Substitutions in a minibinder against a YbjN domain-containing protein

The target, a YbjN domain-containing protein from Mesorhizobium: MRATLSIFIAGLALACLASKARAEDAEILQTPDPATVLDIAKGFGSARMGKDDNGDPMISGRVEGVKYVIYFYGCEDHENCKSLQFSTGYTDPLTADQANAWNAKYRWVKAYSGDGSNFKMDVSFAGGITRANLEEQFSNWNAMAGNIKDFVNGK

The starting binder, 66 residues long: GEEPIDFSAVAKKIIVLAGRQLGKNEGDDTSDVSDDQIAWMVYMYIKNPDNRKEVEKLVREQKAKQ

The predicted pose of the binder on its target:
């Protein structure tokens, strides 16, 4: 049996896949390309491409039992957008004090009081960001989505 | 928040049922999503007129089942 050769070939294939993954993580994203953003979103939960009421790209997704959207901003003719905003909300309202309590306790995601509740996180692509940085922003959103659900249920 | 959300309790129940059906039609399992979140999602979805027509159809179908 040629198990030694098979192990060597499998080892080379794994090394090539690891090198490609590292290169993709270091890729500089000058703008939030909708297909790229959607691909990353699908790594965290269900997600689909749509359009907002202005015709700009928008992603609808779900993480941790929380529905959310990603708005694309700074677009030229509905393309070549400059930044993203993650957004979720509930019809049950927050008071100003409840929104402030959230904002004092948690980073990245801001809470807003009103007739309903809203939670938002902005991501700028100015100067370029790595793909790994954008993936970390999704990781932050995913972690905060769980905290949002607990906060709204416990307020 | 962005826009005020004002749903009557009766209308909210019908909107929630239509919104859960919308999730099923799109292959999304919303069984772990609260009614409040579903209503918010439908509100954000119907800002687009084409989406509004789809939701209106689902609402009519939900009422016909009652």
């Amino acid at each position: 049996m040629r198990a030694t050769l098979s192990i060597f070939i499998a080892g080379l294939a794994l090394a090539c896949l690891a090198s490609k993954a590292r290169a993709e993580d270091a890729e500089i994203l000058q703008t939030p390309d909708p297909a790229t953003v959607l691909d990353i979103a699908k790594g965290f939960g269900s997600a689909r491409m749509g359009k907002d009421d202005n015709g700009d790209p928008m992603i609808s997704g779900r993480v941790e039992g929380v529905k959310y959207v990603i708005y694309f901003y700074g677009c030229e003719d509905h393309e070549n957008c400059k930044s993203l905003q993650f957004s979720t909300g509930y019809t049950d309202p927050l008071t100003a004090d409840q929104a402030n309590a959230w904002n004092a306790k948690y980073r990245w995601v801001k809470a807003y009081s009103g007739d309903g509740s809203n939670f938002k996180m902005d991501v700028s692509f100015a100067g370029g960001i790595t793909r790994a940085n954008l993936e970390e922003q999704f990781s932050n959103w995913n972690a905060m989505a769980g905290n949002i659900k607990d906060f709204v249920n416990g307020k | 928040g962005e826009e005020p959300i004002d749903f009557s309790a009766v209308a909210k129940k019908i909107i929630v049922l239509a919104g859960r059906q919308l999730g099923k039609n799109e292959g999304d399992d919303t069984s772990d999503v609260s009614d409040d979140q579903i209503a918010w999602m439908v509100y954000m979805y119907i800002k687009n007129p084409d989406n509004r027509k789809e939701v209106e159809k689902l609402v009519r179908e939900q009422k016909a089942k009652q």

The site lay across several target strands and their neighboring loops. Binder helix 2 set Gln37 and Trp40 against target strand residues Val66 to Val69 and Ser87 to Tyr90. Alongside, the binder's acidic Glu26, Asp28 and Asp32 met a basic patch formed by target Arg48, Arg62 and Lys67. All structures and binding outcomes here were computed, with nothing measured. Each mutant was made from the best binder so far, called the baseline, and compared with it.

1. Pro4Asn sharply reduced predicted binding. Pro4, in the binder's opening loop, had rested against target Asp115, and the mutant could not be placed reliably on the target. Proline restricts the backbone and offers a small nonpolar surface, so asparagine may have cost both rigidity and packing.

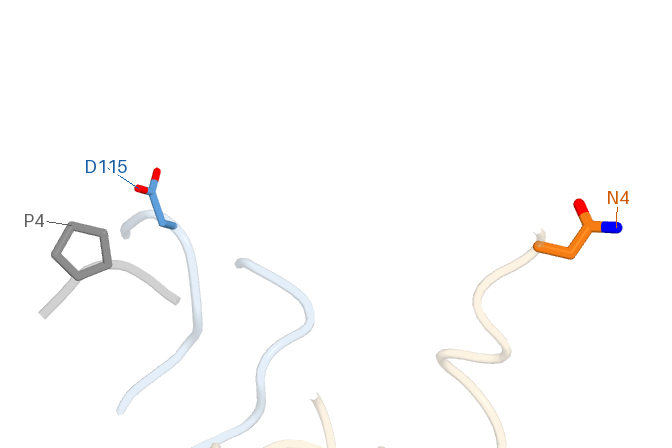
Pro4Asn overlaid on the baseline pose near target Asp115, with the old side chain gray, the new one orange and target residues blue. Only one of the repeated predictions is pictured each time, with dashes for its possible hydrogen bonds; the text goes by what most predictions agree on, which may be fewer bonds.

2. With Ser34Asp, computed binding went down steeply. The serine, in the loop before binder helix 2, had only grazed target Tyr90, and the mutant's position on the target was uncertain. So faint an original contact did not explain the loss.

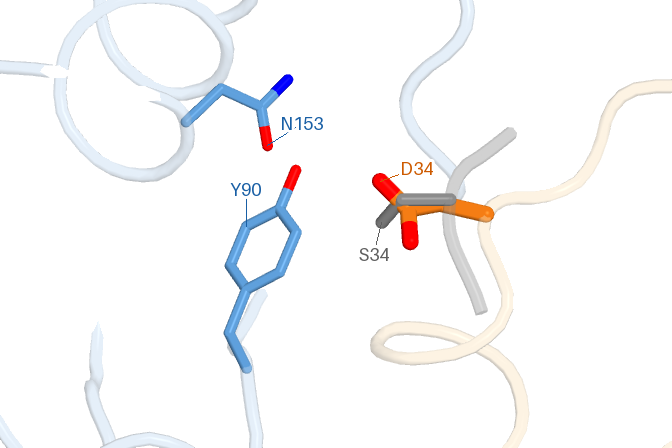
Ser34Asp with target Tyr90 and Asn153.

3. Tyr45Trp left predicted binding greatly reduced. Tyr45, on binder helix 2, had just brushed target Arg48, and no dependable complex emerged with tryptophan. The larger double ring may have been hard to accommodate there.

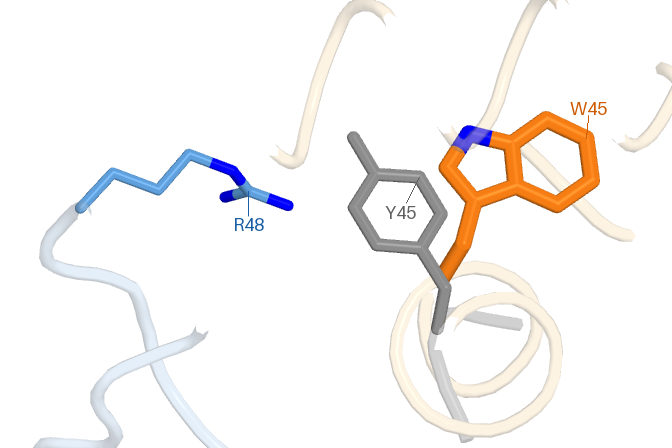
Tyr45Trp overlaid on the baseline pose beside target Arg48.

4. Gly1Met sent computed binding far down. The binder's first residue had made no lasting contact with the target, and the mutant had no reliable placement, so the contacts offered no explanation.

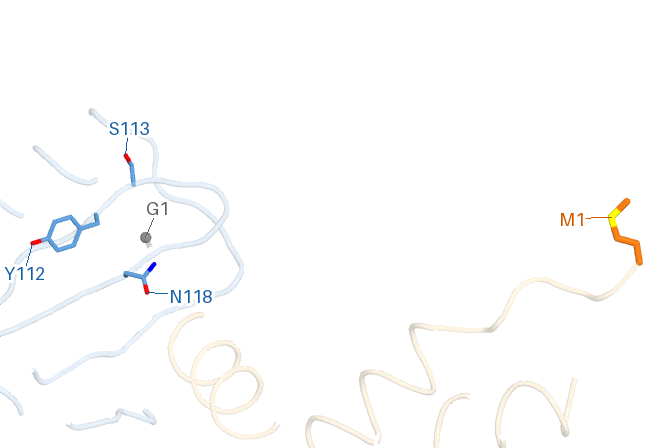
Gly1Met overlaid on the baseline pose, with target Tyr112, Ser113 and Asn118.

5. For Gln37Ile, predicted binding was severely reduced. From binder helix 2, Gln37 had nestled against target Val66, Lys67 and Tyr90 and formed hydrogen bonds to target Thr88 and the backbone of Lys67 and Gly89. An isoleucine side chain cannot make such bonds, which probably explains why no convincing bound arrangement remained.

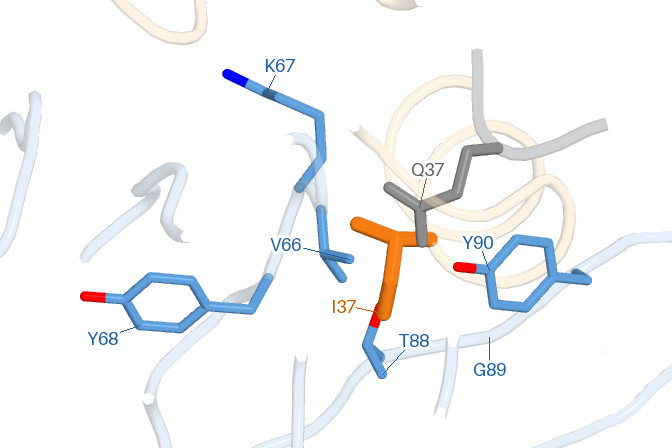
Gln37Ile overlaid on the baseline pose among target Val66, Lys67, Thr88, Gly89 and Tyr90.

6. Met41Ile reduced predicted binding. The methionine on binder helix 2 had leaned on target Lys67, whereas the mutant's docking was uncertain. Isoleucine branches close to the backbone and has less reach, which may have suited this spot poorly. The starting design was still the baseline.

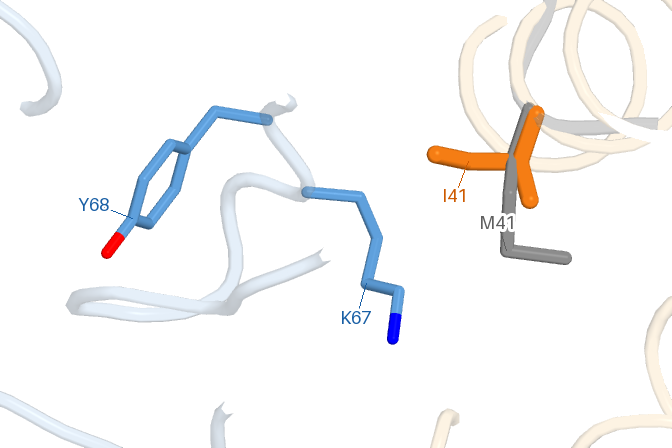
Met41Ile with target Lys67 and Tyr68.

7. With Met44Glu, computed binding went up greatly. Methionine on binder helix 2 had scarcely reached target Tyr71, but glutamate formed a hydrogen bond to it. A carboxylate is a good partner for a tyrosine hydroxyl, and this link may have helped seat the helix: binder Met41, Tyr43 and Lys47 gained packing against target Val69, Thr91 and Asp53, respectively. Binder Asp36 also no longer sat close to the like charge of target Asp92. This mutant became the baseline.

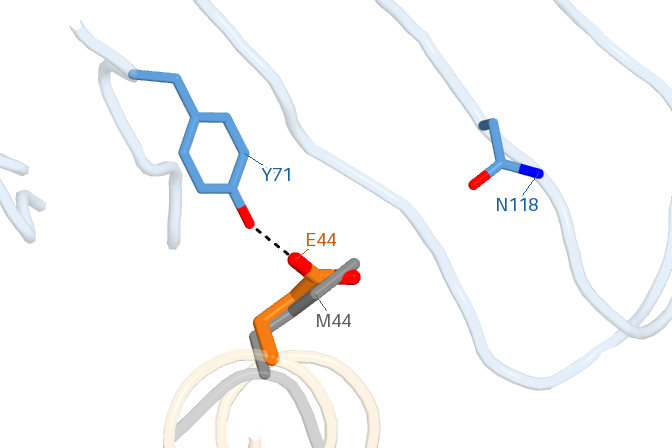
Met44Glu with target Tyr71 and Asn118.

8. Asp29Trp+Trp40Asn brought a large reduction in predicted binding. Binder loop residue Asp29 had only skimmed target Arg62, while Trp40 on helix 2 had covered target Tyr68, Val69 and Ser87 through Tyr90. The mutant gave no trustworthy complex. Losing that broad aromatic surface seemed the likelier cause, but neither substitution was tried alone.

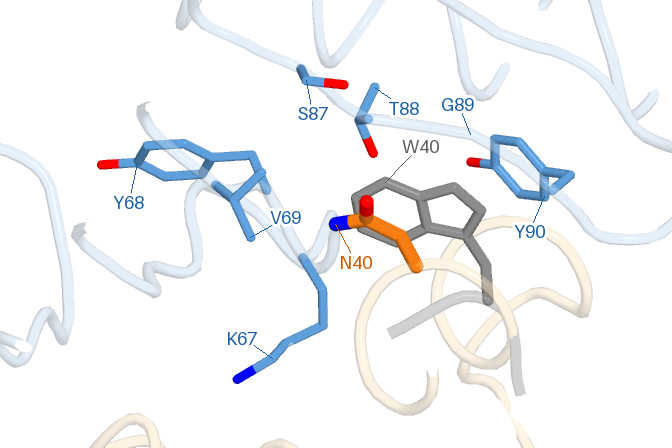
Trp40Asn overlaid on the baseline pose, with target Lys67 to Val69 and Ser87 to Tyr90.

9. Gln37Asn improved predicted binding by a wide margin. Asparagine kept the packing against target Val66, Lys67 and Tyr90, along with the hydrogen bonds to Thr88 and the target backbone. Next door, binder Asp36 gained a backbone-to-backbone hydrogen bond with target Thr91, although it gave up some other contacts with target Thr91 and Asp92 and again approached the latter's charge. The same amide on a shorter side chain may have let the helix sit more snugly. Asn37 joined Glu44 in the baseline.

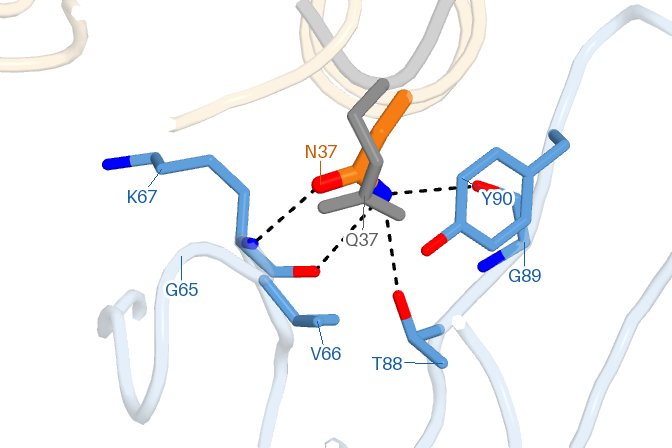
Gln37Asn among target Gly65 to Lys67 and Thr88 to Tyr90.

10. For Glu44Gln+Lys63Leu, computed binding went down. Gln44 still formed a hydrogen bond to target Tyr71, but binder Tyr43 lost its packing against target Thr91. Position 63, on binder helix 3, had no persistent target contact before or after. A neutral amide may have been a weaker partner for the tyrosine than a carboxylate, though an effect of Leu63 could not be excluded.

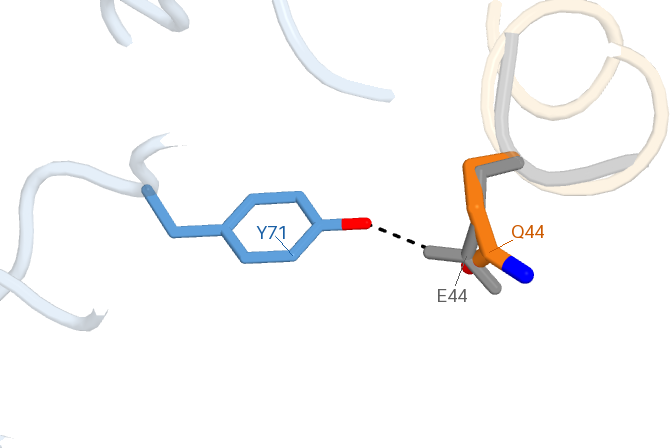
Glu44Gln with target Tyr71.

11. Ile38Val+Tyr45Phe left predicted binding essentially unchanged. On binder helix 2, valine gave up a glancing contact with target Lys67, and phenylalanine still lay against target Arg48 without the hydrogen bond that tyrosine made in this baseline. The hydroxyl therefore appeared dispensable. The pair was not kept.

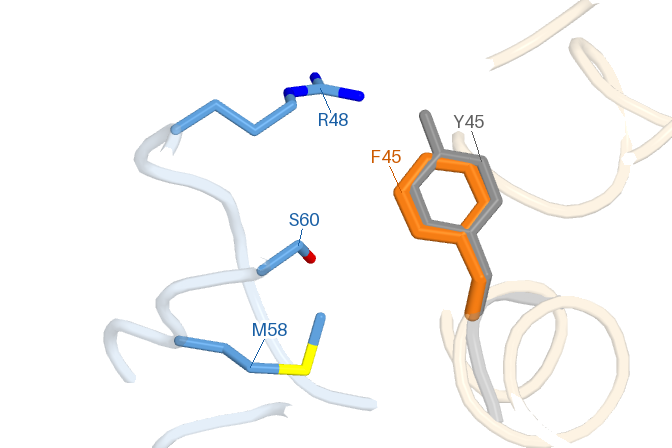
Tyr45Phe with target Arg48, Met58 and Ser60.

12. With Asp36Thr+Ile38Glu, computed binding stayed about level. On binder helix 2, Thr36 kept the backbone bond with target Thr91 and replaced the like-charge encounter with target Asp92 by a hydrogen bond. Glu38 formed a salt bridge with target Lys67, but binder Asp28 lost its own bridge to that lysine. The gain may thus have been largely an exchange of partners, and the baseline stood.

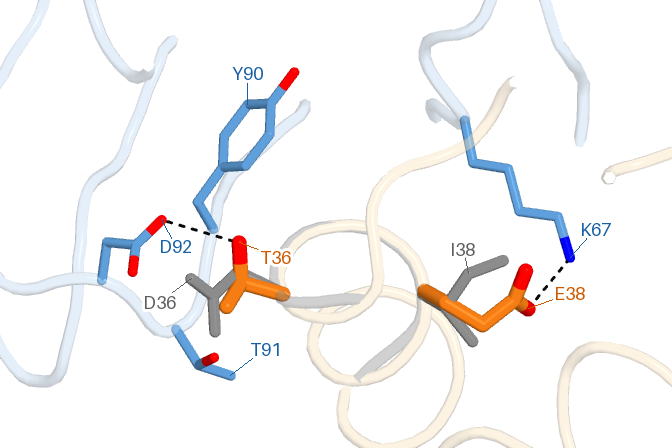
Asp36Thr+Ile38Glu with target Lys67, Tyr90, Thr91 and Asp92.

13. Glu26Phe drove computed binding down sharply. The glutamate on binder helix 1 had lain against target Arg48 and formed a salt bridge with it, and the mutant could not be docked with confidence. A rigid, nonpolar ring may have been a poor replacement for a flexible, polar side chain beside this charged patch.

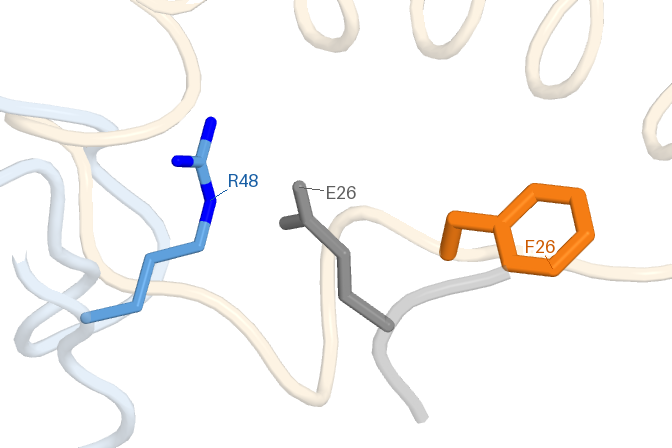
Glu26Phe overlaid on the baseline pose beside target Arg48.

14. After Asp28Tyr, predicted binding was reduced. This binder loop aspartate had made a hydrogen bond to target Ser46 and salt bridges to target Arg62 and Lys67. Tyrosine touched the serine and formed a hydrogen bond to the lysine, but both bridges disappeared, as did binder Val33's packing against the arginine. Negative charge seemed more useful here than added surface.

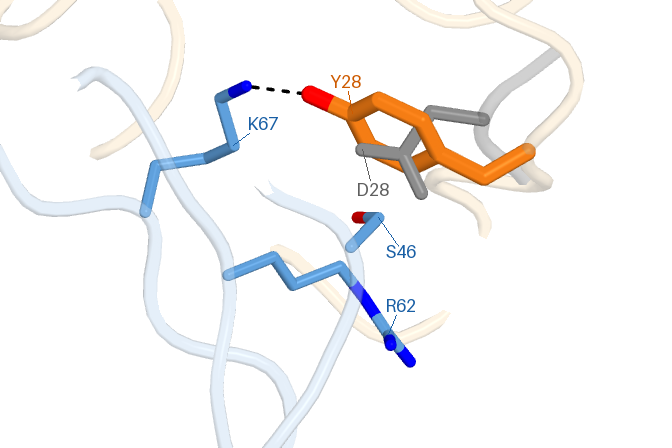
Asp28Tyr with target Ser46, Arg62 and Lys67.

15. With Ser34Asp+Met41Phe, computed binding went up. Asp34 settled against target Tyr90, which serine had hardly reached, and formed a hydrogen bond to target Asn153. Phe41 kept methionine's partners, target Ser60, Lys67 and Val69, perhaps covering them better with its flat ring, and binder Trp40 gained a hydrogen bond to target Asn118. Ser34Asp alone had been very damaging in the starting design, so its effect apparently depended on the surrounding sequence. Neither substitution could be credited separately, and both entered the baseline.

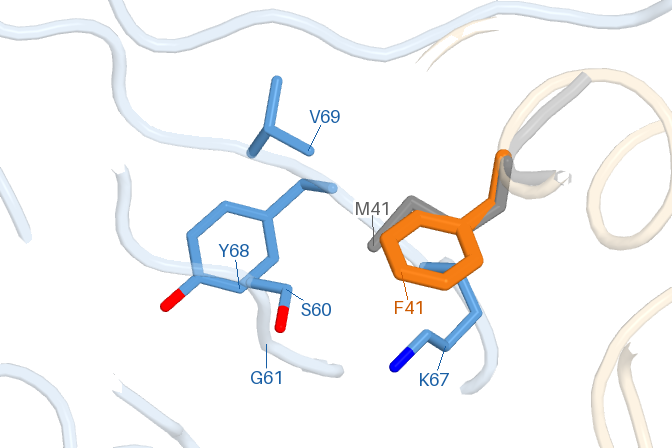
Met41Phe with target Ser60, Gly61, Lys67, Tyr68 and Val69.

16. Glu26Arg made little difference to predicted binding. Arginine still lay against target Arg48, although like charges replaced the salt bridge. Binder Trp40 gained packing against target Tyr68 and Val69 but lost its bond to target Asn118. Binder Tyr45 lost its bond to target Arg48, and binder Asp28 its packing against target Arg62. Set beside Glu26Phe, this suggested that flexibility and polarity mattered more here than the sign of the charge. Glu26 was retained.

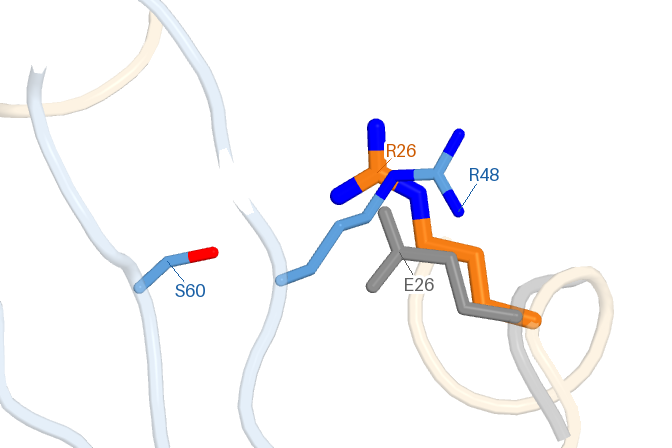
Glu26Arg with target Arg48 and Ser60.

17. Glu44Ile+Asn51Asp heavily reduced predicted binding. Isoleucine could not keep the hydrogen bond to target Tyr71, while Asp51 added a charge on binder helix 3, where asparagine had lightly touched target Lys51 and Met58. No reliable complex was found. The missing bond was a plausible cause, but the two effects were not separated.

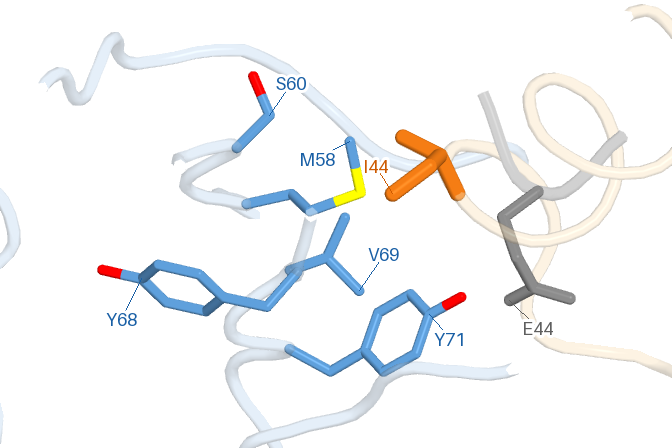
Glu44Ile with target Met58, Ser60, Tyr68, Val69 and Tyr71.

18. For Glu44Phe, computed binding went down. The ring spread over target Met58, Val69 and Tyr71 at the expense of the hydrogen bond. Binder Trp40 and Phe41 also gained packing, but binder Asp28 lost its bridge to target Lys67, and binder Asp34 and Asn37 lost packing against target Tyr90 and Val66, respectively. Extra nonpolar contact apparently could not make up for the polar link and these losses.

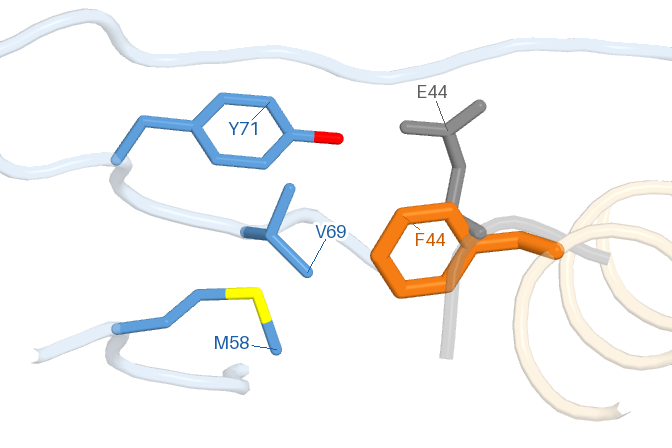
Glu44Phe with target Met58, Val69 and Tyr71.

19. Lys12Leu+Asp36Lys left predicted binding roughly unchanged. On binder helix 1, Leu12 dropped a marginal contact with target Thr91. Lys36 kept the backbone bond to that threonine and formed a salt bridge with target Asp92. However, binder Asp29, Asp32 and Asp34 lost hydrogen bonds to target Arg62, Lys149 and Asn153, respectively, possibly offsetting the better charge match. The pair was not carried forward.

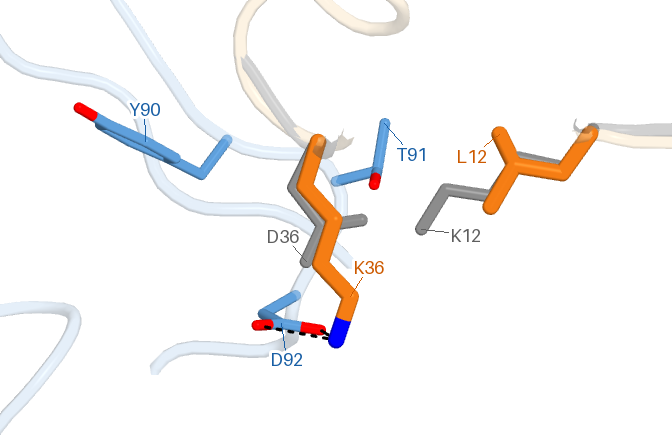
Lys12Leu+Asp36Lys with target Tyr90, Thr91 and Asp92.

The best design overall was mutant 15, which carried Ser34Asp+Gln37Asn+Met41Phe+Met44Glu. Its interface was modelled with confidence, and its predicted binding was greatly improved over the start.

Its sequence: GEEPIDFSAVAKKIIVLAGRQLGKNEGDDTSDVDDDNIAWFVYEYIKNPDNRKEVEKLVREQKAKQ

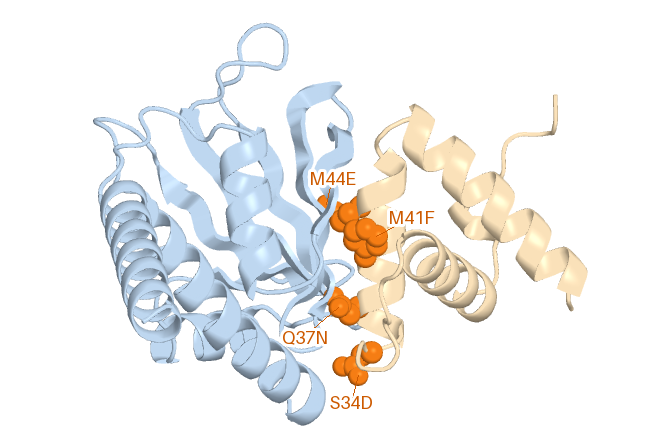
The whole final complex, with the target pale blue, the binder pale orange and the side chains that differ from the start as orange spheres.

The predictions favored a binder whose helix 2 combined well-placed polar groups with aromatic packing across the target's strands. The clearest preferences were for asparagine at binder position 37, bonding to target Thr88 and the strand backbone, and glutamate at 44, bonding to target Tyr71. Between them, binder Trp40 covered target Ser87 to Tyr90, and binder Phe41 lay on target Ser60, Lys67 and Val69. Support for these two rings, as for binder Asp34, came from paired substitutions. In the binder's preceding loop, Asp28 was preferred to tyrosine opposite target Arg62 and Lys67, while position 26 on helix 1 accepted a flexible side chain of either charge.

The predictions argued against hydrophobic replacements at binder positions 26, 37 and 44, isoleucine at 41, tryptophan at 45 and probably a small residue at 40. The starting binder also tolerated Gly1Met, Pro4Asn and a lone Ser34Asp poorly. Binder positions 36 and 38 were more permissive, but new salt bridges there came with losses elsewhere and no net gain in computed binding.